The target is a DUF4360 domain-containing protein from a Pseudomonadota bacterium, and the sequence shown may be one domain of it. The binder is a 63-residue minibinder with one helix followed by three strands.

Target sequence: MALHPPQGSVKIKSIDPKGSGCPSLDSVSTNISDDGRAFTVSFSEFAAAIGPGLSPSDARKNCALVATLQVPAGWQFSIATFNYRGYMQLDHGIKASHATQYWFQGESDTGYVKAEVSGPAAKDFVYSDKVGLSSVYLPNRWSPCNVQRALIINPSVSLRKNPGASANAQGFIANDTVDGEVDNVFGLSWRRC

Starting binder sequence: MSPEDLAKKYQKREGLLYKDYVILIFKDKDKKGRDRYAVVLILKERPKGSAIKYIRVYLYPDQ

In silico complex, binder last:
């Protein structure tokens, strides 16, 4: 019987949010699918605004998501996809930025995806990111099964006024939800428990 | 009546508390090209246990 890693063997065990866009546990709702391959996070406070009477801190928000992954032993590669859904309303002279940084805890490799929109704009948006994930264990190393690893996903939204923008220019951007999925897992070698 | 005054009346009709939020009023067009005000309400202090996000209301004063 040939031993091959099953596709989709990486499982999401938990999602732990922290940031100015998710300042308390009741400002987020998380759901992880039964097979551990997908998650959804809904945000109640992940919104930034710019305009008269607003502070610079109102114009920038983030929510770092610490996704704890169960990873099979051995070398493997997978693709994670993330779909951010939200809304923006931008006056002329306002620029919005939606950016996400991705990395494994303890690893130097990082991913960065950025989208910018200049006003005028009034739209619901969907931003989709694809990120390559890898985890390597050498076949001759003796390790426990079901290794846990953290993937950090840090979306941010920000707004700024362009030079020459009206003093009354306003902008708003919100992340309403993120859906994440780990699709394909390939290994050069692994062992079954 | 100003778009701000209309937005405040709409909030009262919907039973929303008036204090502790920011009101942003924008002009835009709907999908049929009709002029409207887009009113975005950002709650500074969300009610405990509420899943309420920011609130978006459209007002059509000129038709």
């Amino acid at each position: 019987m040939a031993l091959h890693p099953p596709q989709g063997s990486v499982k999401i065990k938990s999602i732990d949010p922290k940031g100015s866009g998710c300042p308390s546990l009741d400002s987020v709702s998380t759901n992880i699918s039964d097979d551990g391959r997908a998650f959804t996070v809904s945000f109640s406070e992940f919104a930034a605004a710019i305009g008269p009477g607003l502070s610079p801190s109102d114009a920038r928000k983030n929510c770092a998501l610490v996704a704890t992954l169960q990873v099979p032993a051995g070398w493997q590669f997978s693709i994670a996809t993330f779909n951010y859904r939200g809304y923006m309303q931008l006056d002329h002279g306002i620029k919005a930025s939606h950016a996400t940084q991705y990395w494994f805890q303890g690893e130097s490799d990082t991913g960065y995806v950025k989208a910018e929109v200049s006003g005028p704009a009034a739209k619901d948006f969907v931003y989709s990111d694809k990120v390559g994930l890898s985890s390597v264990y050498l076949p001759n190393r003796w390790s426990p099964c079901n290794v846990q690893r953290a993937l950090i996903i840090n979306p941010s939204v920000s707004l700024r006024k362009n030079p020459g923008a009206s003093a009354n220019a306003q902008g708003f951007i919100a992340n309403d939800t993120v859906d994440g999925e780990v699709d394909n897992v390939f290994g050069l070698s692994w062992r079954r428990c | 009546m100003s778009p701000e005054d209309l937005a405040k009346k709409y909030q009262k009709r919907e039973g929303l508390l008036y204090k502790d939020y920011v009101i942003l009023i924008f002009k835009d067009k709907d999908k049929k090209g009709r002029d409207r005000y887009a009113v975005v309400l950002i709650l500074k202090e969300r009610p405990k246990g509420s899943a309420i996000k920011y609130i978006r209301v459209y007002l059509y004063p000129d038709q």

The site is mostly an exposed strand surface. Target Ala47, Ala49, Phe172 and Ala174 give it a nonpolar face, Tyr87 and Gln89 add polar groups, and Glu45, Asp58 and Asp176 bring negative charge. Loops carrying target Gly21, Leu54 and Gln170 border it. In the starting model, binder strand 1 (Val22 to Asp28) lies along the Leu54 and Gln170 side, strand 2 reaches Phe172 through Val40 and Ile42, and strand 3 offers Tyr54 and Arg56.

All structures and binding effects described here are calculated predictions, and only experiments could confirm them.

## Tyrosine 54 to histidine

This variant swaps tyrosine 54 to histidine at the start of binder strand 3. Predicted binding is unchanged, and the parent sequence stays as it is. Tyr54 rests against target Phe172 and Ala174 and hydrogen-bonds to Asp176, and His54 does all three. Both side chains are aromatic rings with a polar group, which probably explains the even result.

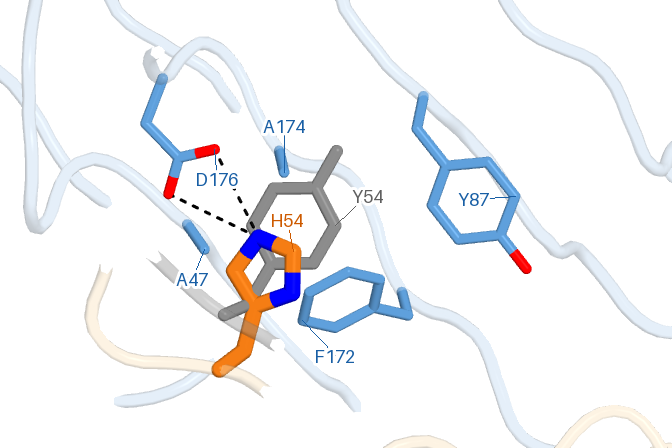
Tyrosine 54 to histidine, with the old side chain gray, the new one orange and target residues blue, including Phe172, Ala174 and Asp176. Dashes in these pictures mark polar contacts in a single prediction; the text counts only contacts that most of the models share.

## Isoleucine 25 to tyrosine

Here isoleucine 25, in the middle of strand 1, becomes tyrosine. The swap is predicted to be very harmful and is dropped. In the parent sequence, the backbone of residue 25 hydrogen-bonds to target Gln170. With Tyr25 the model no longer settles on a dependable placement, so there are no new contacts to interpret. The much larger side chain may be hard to accommodate in this strand.

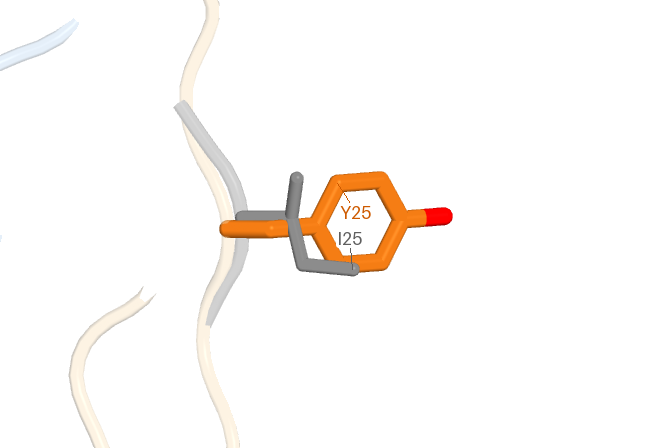
Isoleucine 25 to tyrosine, with no target residue close enough to be drawn.

## Leucine 24 to tyrosine, alanine 51 to leucine

Two swaps come together: leucine 24 to tyrosine in strand 1, and alanine 51 to leucine in the loop before strand 3. Together they are predicted to destabilize the complex strongly, and neither is kept. Leu24 lies against target Phe172, while Ala51 only grazes Ser44. The variant has no reliable modelled placement. Both new side chains are bulkier, so crowding is a plausible cause, but the pair can't be separated.

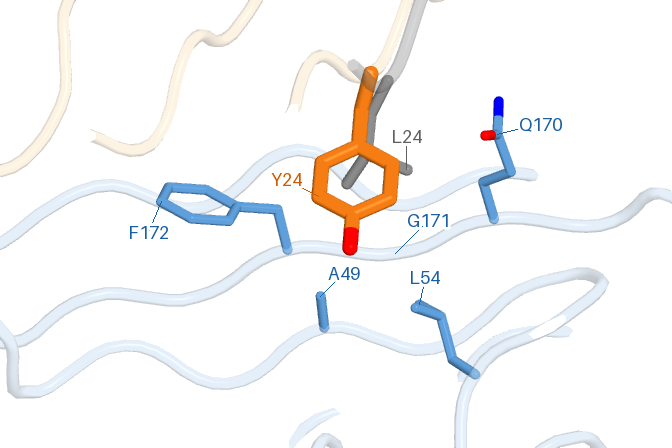
Leucine 24 to tyrosine, near target Ala49, Leu54, Gln170, Gly171 and Phe172.

## Arginine 46 to aspartate, arginine 56 to proline

This variant swaps arginine 46 to aspartate in the loop after strand 2 and arginine 56 to proline in strand 3. Predicted binding is far weaker, and the parent sequence stands. Arg46 forms salt bridges with target Asp26 and Glu45. Arg56 pairs with Asp124 and lies against Tyr87. The model finds no trustworthy arrangement for the double variant. Two positive charges disappear from an acidic area and one negative charge arrives, which likely hurts, although the share of each swap is unknown.

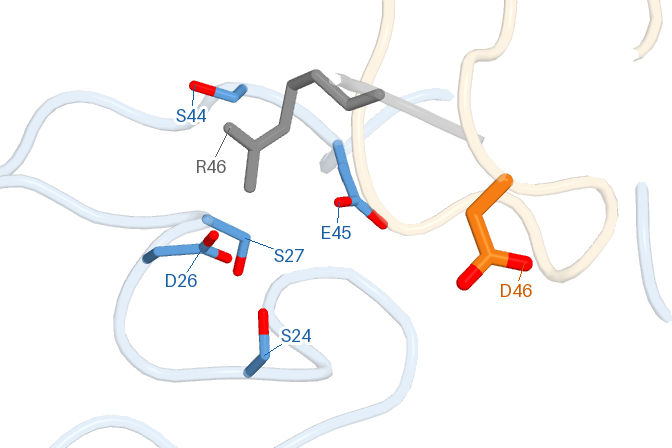
Arginine 46 to aspartate, laid onto the earlier design's pose, near target Asp26, Ser44 and Glu45.

## Phenylalanine 26 to tyrosine, tyrosine 54 to valine

Phenylalanine 26 in strand 1 becomes tyrosine, and tyrosine 54 in strand 3 becomes valine. The combination is predicted to be very harmful and is set aside. Phe26 nestles among target Gln89, Asp91, Gln170 and Gly171, and Tyr54 has the contacts described above. No confident placement survives. Valine lacks the ring and polar group of Tyr54, a possible factor, but the added hydroxyl at position 26 could matter as much.

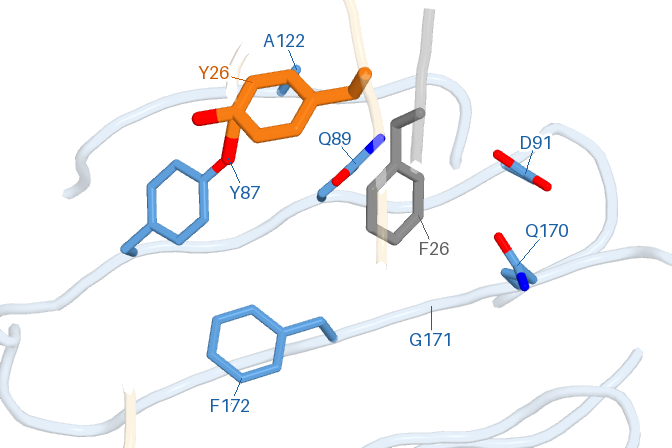
Phenylalanine 26 to tyrosine, near target Gln89, Asp91, Gln170, Gly171 and Phe172.

## Tyrosine 54 to asparagine

Tyrosine 54 is now swapped to asparagine, alone. Predicted binding drops sharply, and the tyrosine remains. Asparagine is polar, as histidine is, but it is smaller and has no ring to lay against target Phe172 and Ala174. That difference may be why histidine is tolerated and asparagine isn't. The model gives no dependable pose from which to check this.

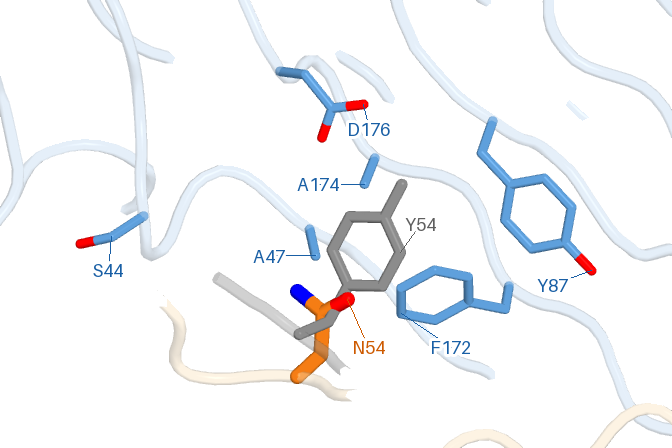
Tyrosine 54 to asparagine, near target Ala47, Phe172, Ala174 and Asp176.

## Lysine 27 to proline, isoleucine 52 to leucine

This variant pairs lysine 27 to proline in strand 1 with isoleucine 52 to leucine in the loop before strand 3. It is predicted to stabilize the complex, and both swaps carry forward into a new parent sequence. Lys27 has no lasting contact with the target, and Pro27 makes only a light one with Gln89. Leu52 sits more firmly against Ser44 than Ile52 did, and binder Tyr54 also reaches Ala47. A hydrogen bond from Asp28 to Gln89 is lost. The gain may come from better nonpolar contact around the loop, but the two swaps aren't tested apart.

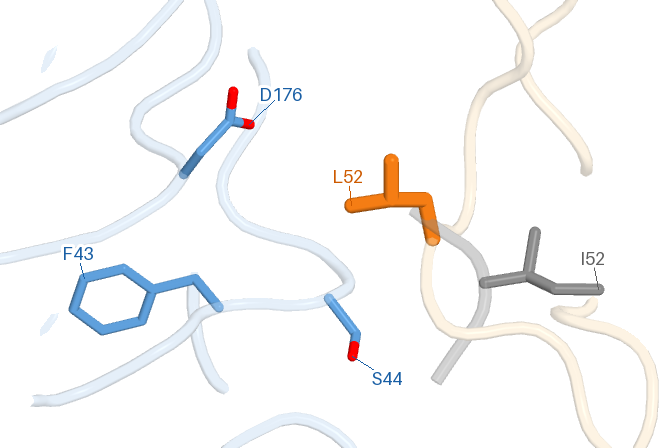
Isoleucine 52 to leucine, near target Phe43, Ser44 and Asp176.

## Arginine 46 to lysine, tyrosine 54 to methionine

Arginine 46 becomes lysine and tyrosine 54 becomes methionine. Together they are predicted to be very harmful, and the parent sequence is retained. Lys46 keeps a hydrogen bond to the backbone of target Asp26 but loses the salt bridges with Asp26 and Glu45. Met54 touches Glu45 and Ala47, giving up Phe172, Ala174 and the hydrogen bond to Asp176. Lost charge pairing and a lost aromatic ring could both contribute.

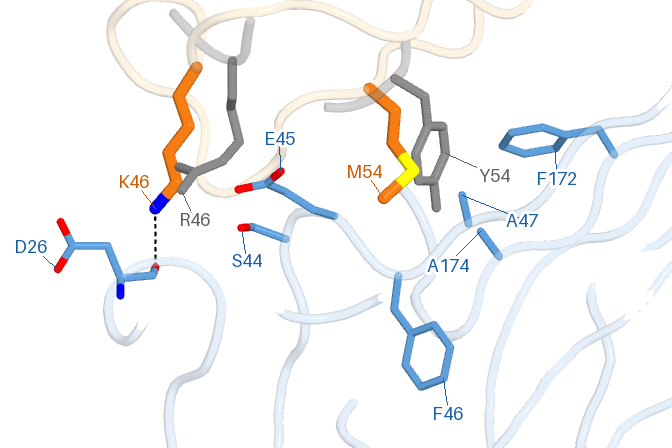
Arginine 46 to lysine and tyrosine 54 to methionine, near target Asp26, Glu45, Ala47, Phe172 and Ala174.

## Serine 2 to lysine, leucine 24 to methionine

Serine 2, in the loop at the binder's start, becomes lysine, and leucine 24 becomes methionine. The pair is predicted to be harmless, with no gain, so neither is adopted. Residue 2 has no steady contact with the target before or after. Met24 keeps Leu24's contacts with Gln170 and Phe172 and adds Ala49. Both side chains are nonpolar and similar in size, which fits the neutral outcome.

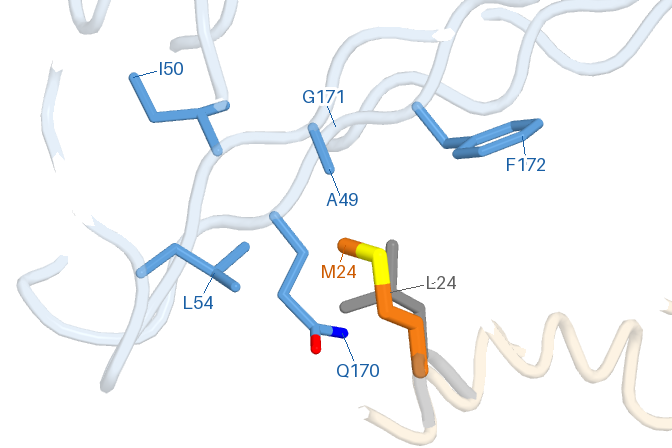
Leucine 24 to methionine, near target Ala49, Leu54, Gln170 and Phe172.

## Tyrosine 54 to histidine in the updated parent

The swap of tyrosine 54 to histidine returns, now beside Pro27 and Leu52. Predicted binding is again unchanged, and tyrosine stays. His54 keeps its contact with target Phe172 but loses Ala47, Ala174 and the hydrogen bond to Asp176. The contacts alone would suggest a loss, so they don't fully explain the result. The shared contact with Phe172 may count for most.

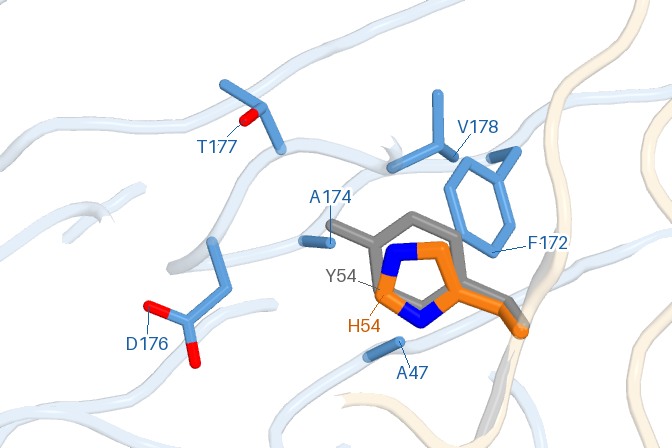
Tyrosine 54 to histidine, near target Ala47, Phe172, Ala174 and Asp176.

## Glutamine 11 to methionine

Glutamine 11, on the binder's helix, becomes methionine. The swap is predicted to be helpful, and Met11 joins the parent sequence. Neither side chain has a lasting contact with the target, so any benefit must be indirect. The whole pose shifts: Val22 gains target Gly53, Phe26 gains Phe172 and Ala38 gains Gln89, while Leu24 and Ile42 leave Phe172. Why a helix swap would cause this isn't clear from the contacts.

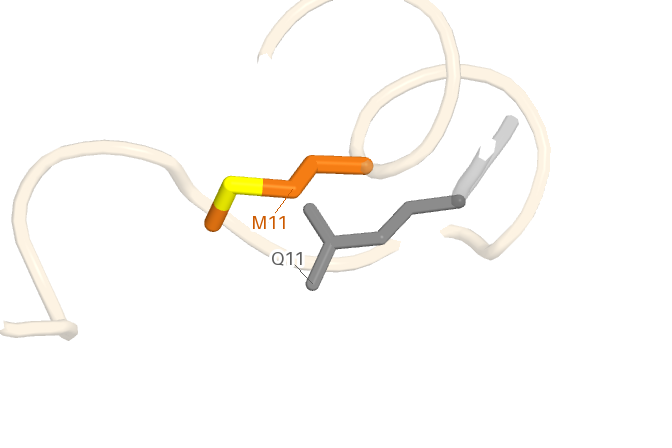
Glutamine 11 to methionine, with no target residue close enough to be drawn.

## Tyrosine 54 to histidine, proline 61 to glutamate

Tyrosine 54 to histidine is now combined with proline 61 to glutamate, near the binder's C-terminal end. Predicted binding is improved, and both swaps enter the parent sequence. His54 keeps target Phe172 and gives up Ala47. Residue 61 has no steady contact in either form. Elsewhere, Arg56 gains a salt bridge with Asp176, a favorable pairing of opposite charges. The histidine swap was neutral alone in two earlier parents, so glutamate 61 or the combination may matter, but this variant can't say which.

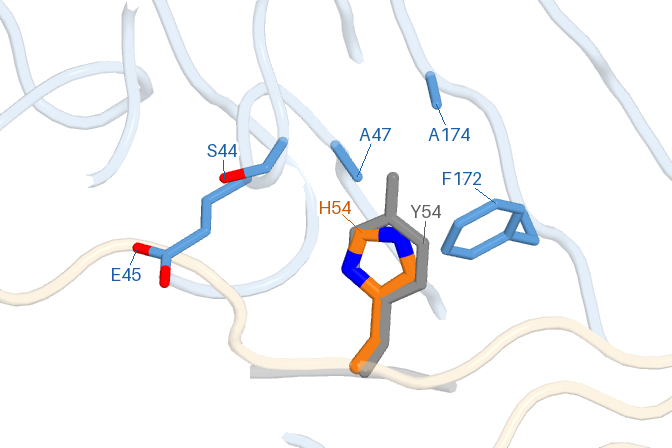
Tyrosine 54 to histidine, near target Ser44, Glu45, Ala47, Phe172 and Ala174.

## Leucine 24 to histidine

Leucine 24 in strand 1 becomes histidine, alone. The swap is predicted to destabilize the complex strongly and is rejected. His24 still lies against target Gln170 and even adds a hydrogen bond to it, but binder Phe26 loses Phe172. One new polar contact evidently doesn't compensate. A likely reason is that this position prefers a nonpolar side chain.

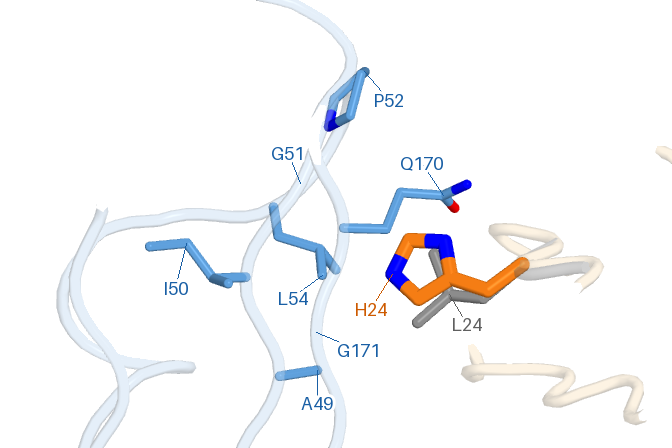
Leucine 24 to histidine, near target Ala49, Leu54, Gln170 and Gly171.

## Arginine 56 to leucine

Here arginine 56 in strand 3 becomes leucine. Predicted binding is weaker, and the arginine stays. Arg56 lies against target Tyr87 and Phe172 and forms a salt bridge with Asp176. Leu56 keeps Tyr87 and picks up Val178, but can't pair with the acid. New hydrogen bonds from Asp28 to Gln89 and from Tyr58 to Tyr87 don't rescue the prediction, so the lost charge pair is the probable cause.

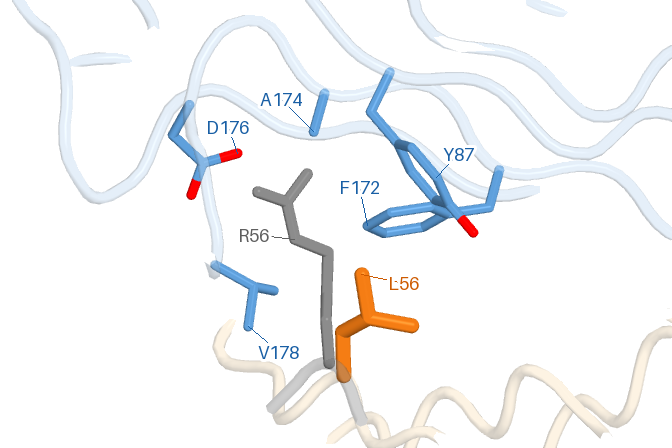
Arginine 56 to leucine, near target Tyr87, Phe172, Ala174, Asp176 and Val178.

## Phenylalanine 26 to asparagine, arginine 56 to tryptophan

Phenylalanine 26 becomes asparagine, and arginine 56 becomes tryptophan. This pair is predicted to be very harmful, and the parent sequence is unchanged. Asn26 holds on to target Gln89 but loses Gln170, Gly171 and Phe172. Trp56 spreads over Tyr87, Asp176, Thr177 and Val178, without a salt bridge. Lost nonpolar surface at 26 and lost charge at 56 may both weigh in.

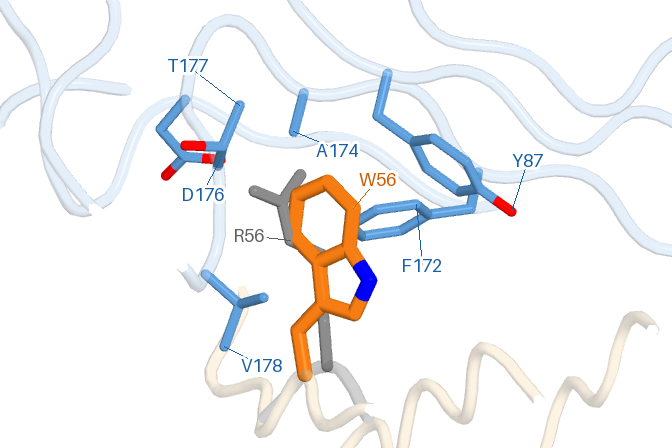
Arginine 56 to tryptophan, near target Tyr87, Phe172, Asp176, Thr177 and Val178.

## Alanine 7 to valine, isoleucine 25 to valine

Alanine 7 on the helix and isoleucine 25 in strand 1 both become valine. Predicted binding is level with the parent sequence, which is kept. Residue 7 has no steady target contact, and residue 25 touches Gln170 lightly in either form. Valine is only slightly smaller than isoleucine and equally nonpolar, which suits the lack of change.

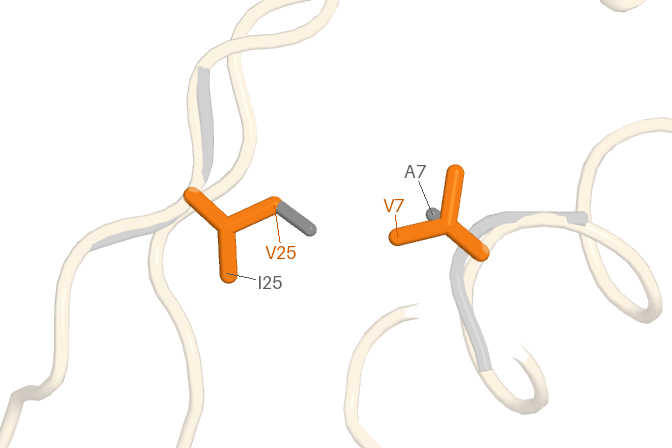
Isoleucine 25 to valine and alanine 7 to valine, with no target residue close enough to be drawn.

## Arginine 56 to methionine

Arginine 56 is swapped to methionine, a long but uncharged side chain. It is predicted to be harmful, and arginine is retained. Met56 keeps target Tyr87 and Phe172 and adds Val178, yet the salt bridge with Asp176 is gone. Since the nonpolar contacts survive, the missing charge is again the likeliest explanation. Binder Arg46 also ends up near target Lys61, a like-charge approach that may add to the cost.

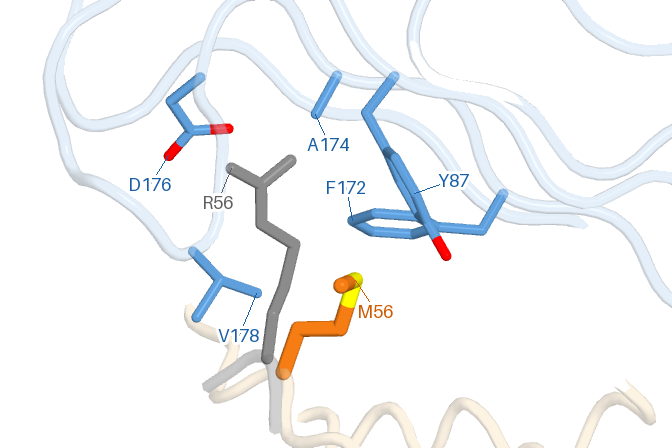
Arginine 56 to methionine, near target Tyr87, Phe172, Asp176 and Val178.

## Valine 40 to tryptophan

Valine 40 in strand 2 becomes tryptophan. The swap is predicted to be very harmful, and valine stays. Val40 rests against target Phe172. Trp40 keeps that contact and adds Tyr87 and a hydrogen bond to Gln89, but the pose shifts, and Phe26 loses Phe172 while Ala38 loses Gln89. The large ring system probably takes more room than this part of the interface offers.

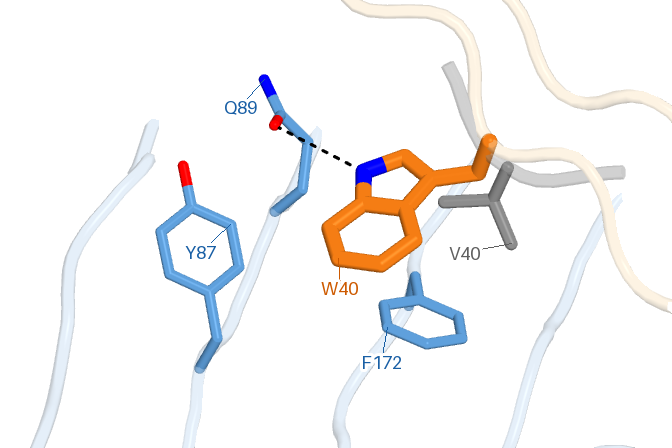
Valine 40 to tryptophan, near target Tyr87, Gln89 and Phe172.

## The final design and what this target wants

The best design carries lysine 27 to proline, isoleucine 52 to leucine, glutamine 11 to methionine, tyrosine 54 to histidine and proline 61 to glutamate. Its predicted binding is much stronger than the starting design's.

Final binder sequence: MSPEDLAKKYMKREGLLYKDYVILIFPDKDKKGRDRYAVVLILKERPKGSALKHIRVYLYEDQ

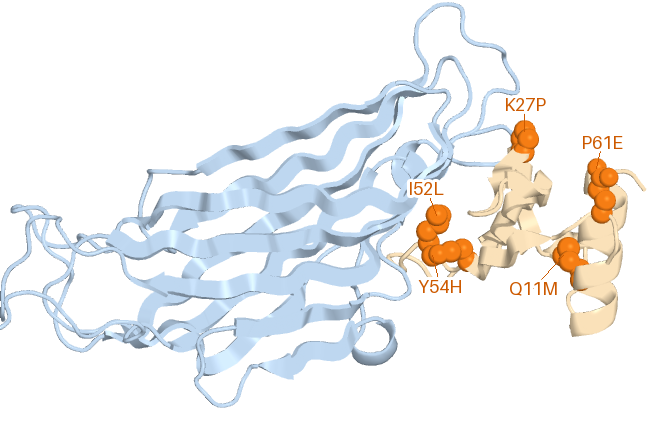
The whole final complex, with the target pale blue, the binder pale orange and the side chains that differ from the start as orange spheres.

The predictions favor a compact nonpolar core around target Phe172, flanked by positive charges that meet its acids. In strand 1, position 24 does best with leucine, and methionine looks acceptable; histidine is strongly disfavored, and tyrosine failed in a pair. Position 25 seems to accept isoleucine or valine but not tyrosine. Phenylalanine is the safe choice at 26, though both alternatives were tried only alongside other swaps. Position 40 favors a small valine over tryptophan.

In strand 3, position 54 suits an aromatic ring with a polar group, either tyrosine or histidine. Asparagine is strongly disfavored, and valine and methionine fared badly in pairs. Position 56 favors arginine, which reaches target Asp176 while lying against Tyr87 and Phe172; leucine and methionine keep some of the contact but lose the charge. Arginine is also the better-supported choice at 46, where it pairs with Asp58 in the final model, although its replacements were never tested alone. Leucine at 52 lies against Ala47, Ala48 and Phe172 in that model, and Lys53 pairs with Glu45.

Positions 11 and 61 are a reminder that swaps away from the interface can accompany predicted gains that contacts don't explain. What the predictions advise against is bulk in strands 1 and 2, polar replacements for the nonpolar residues, and the loss of positive charge opposite the target's acids.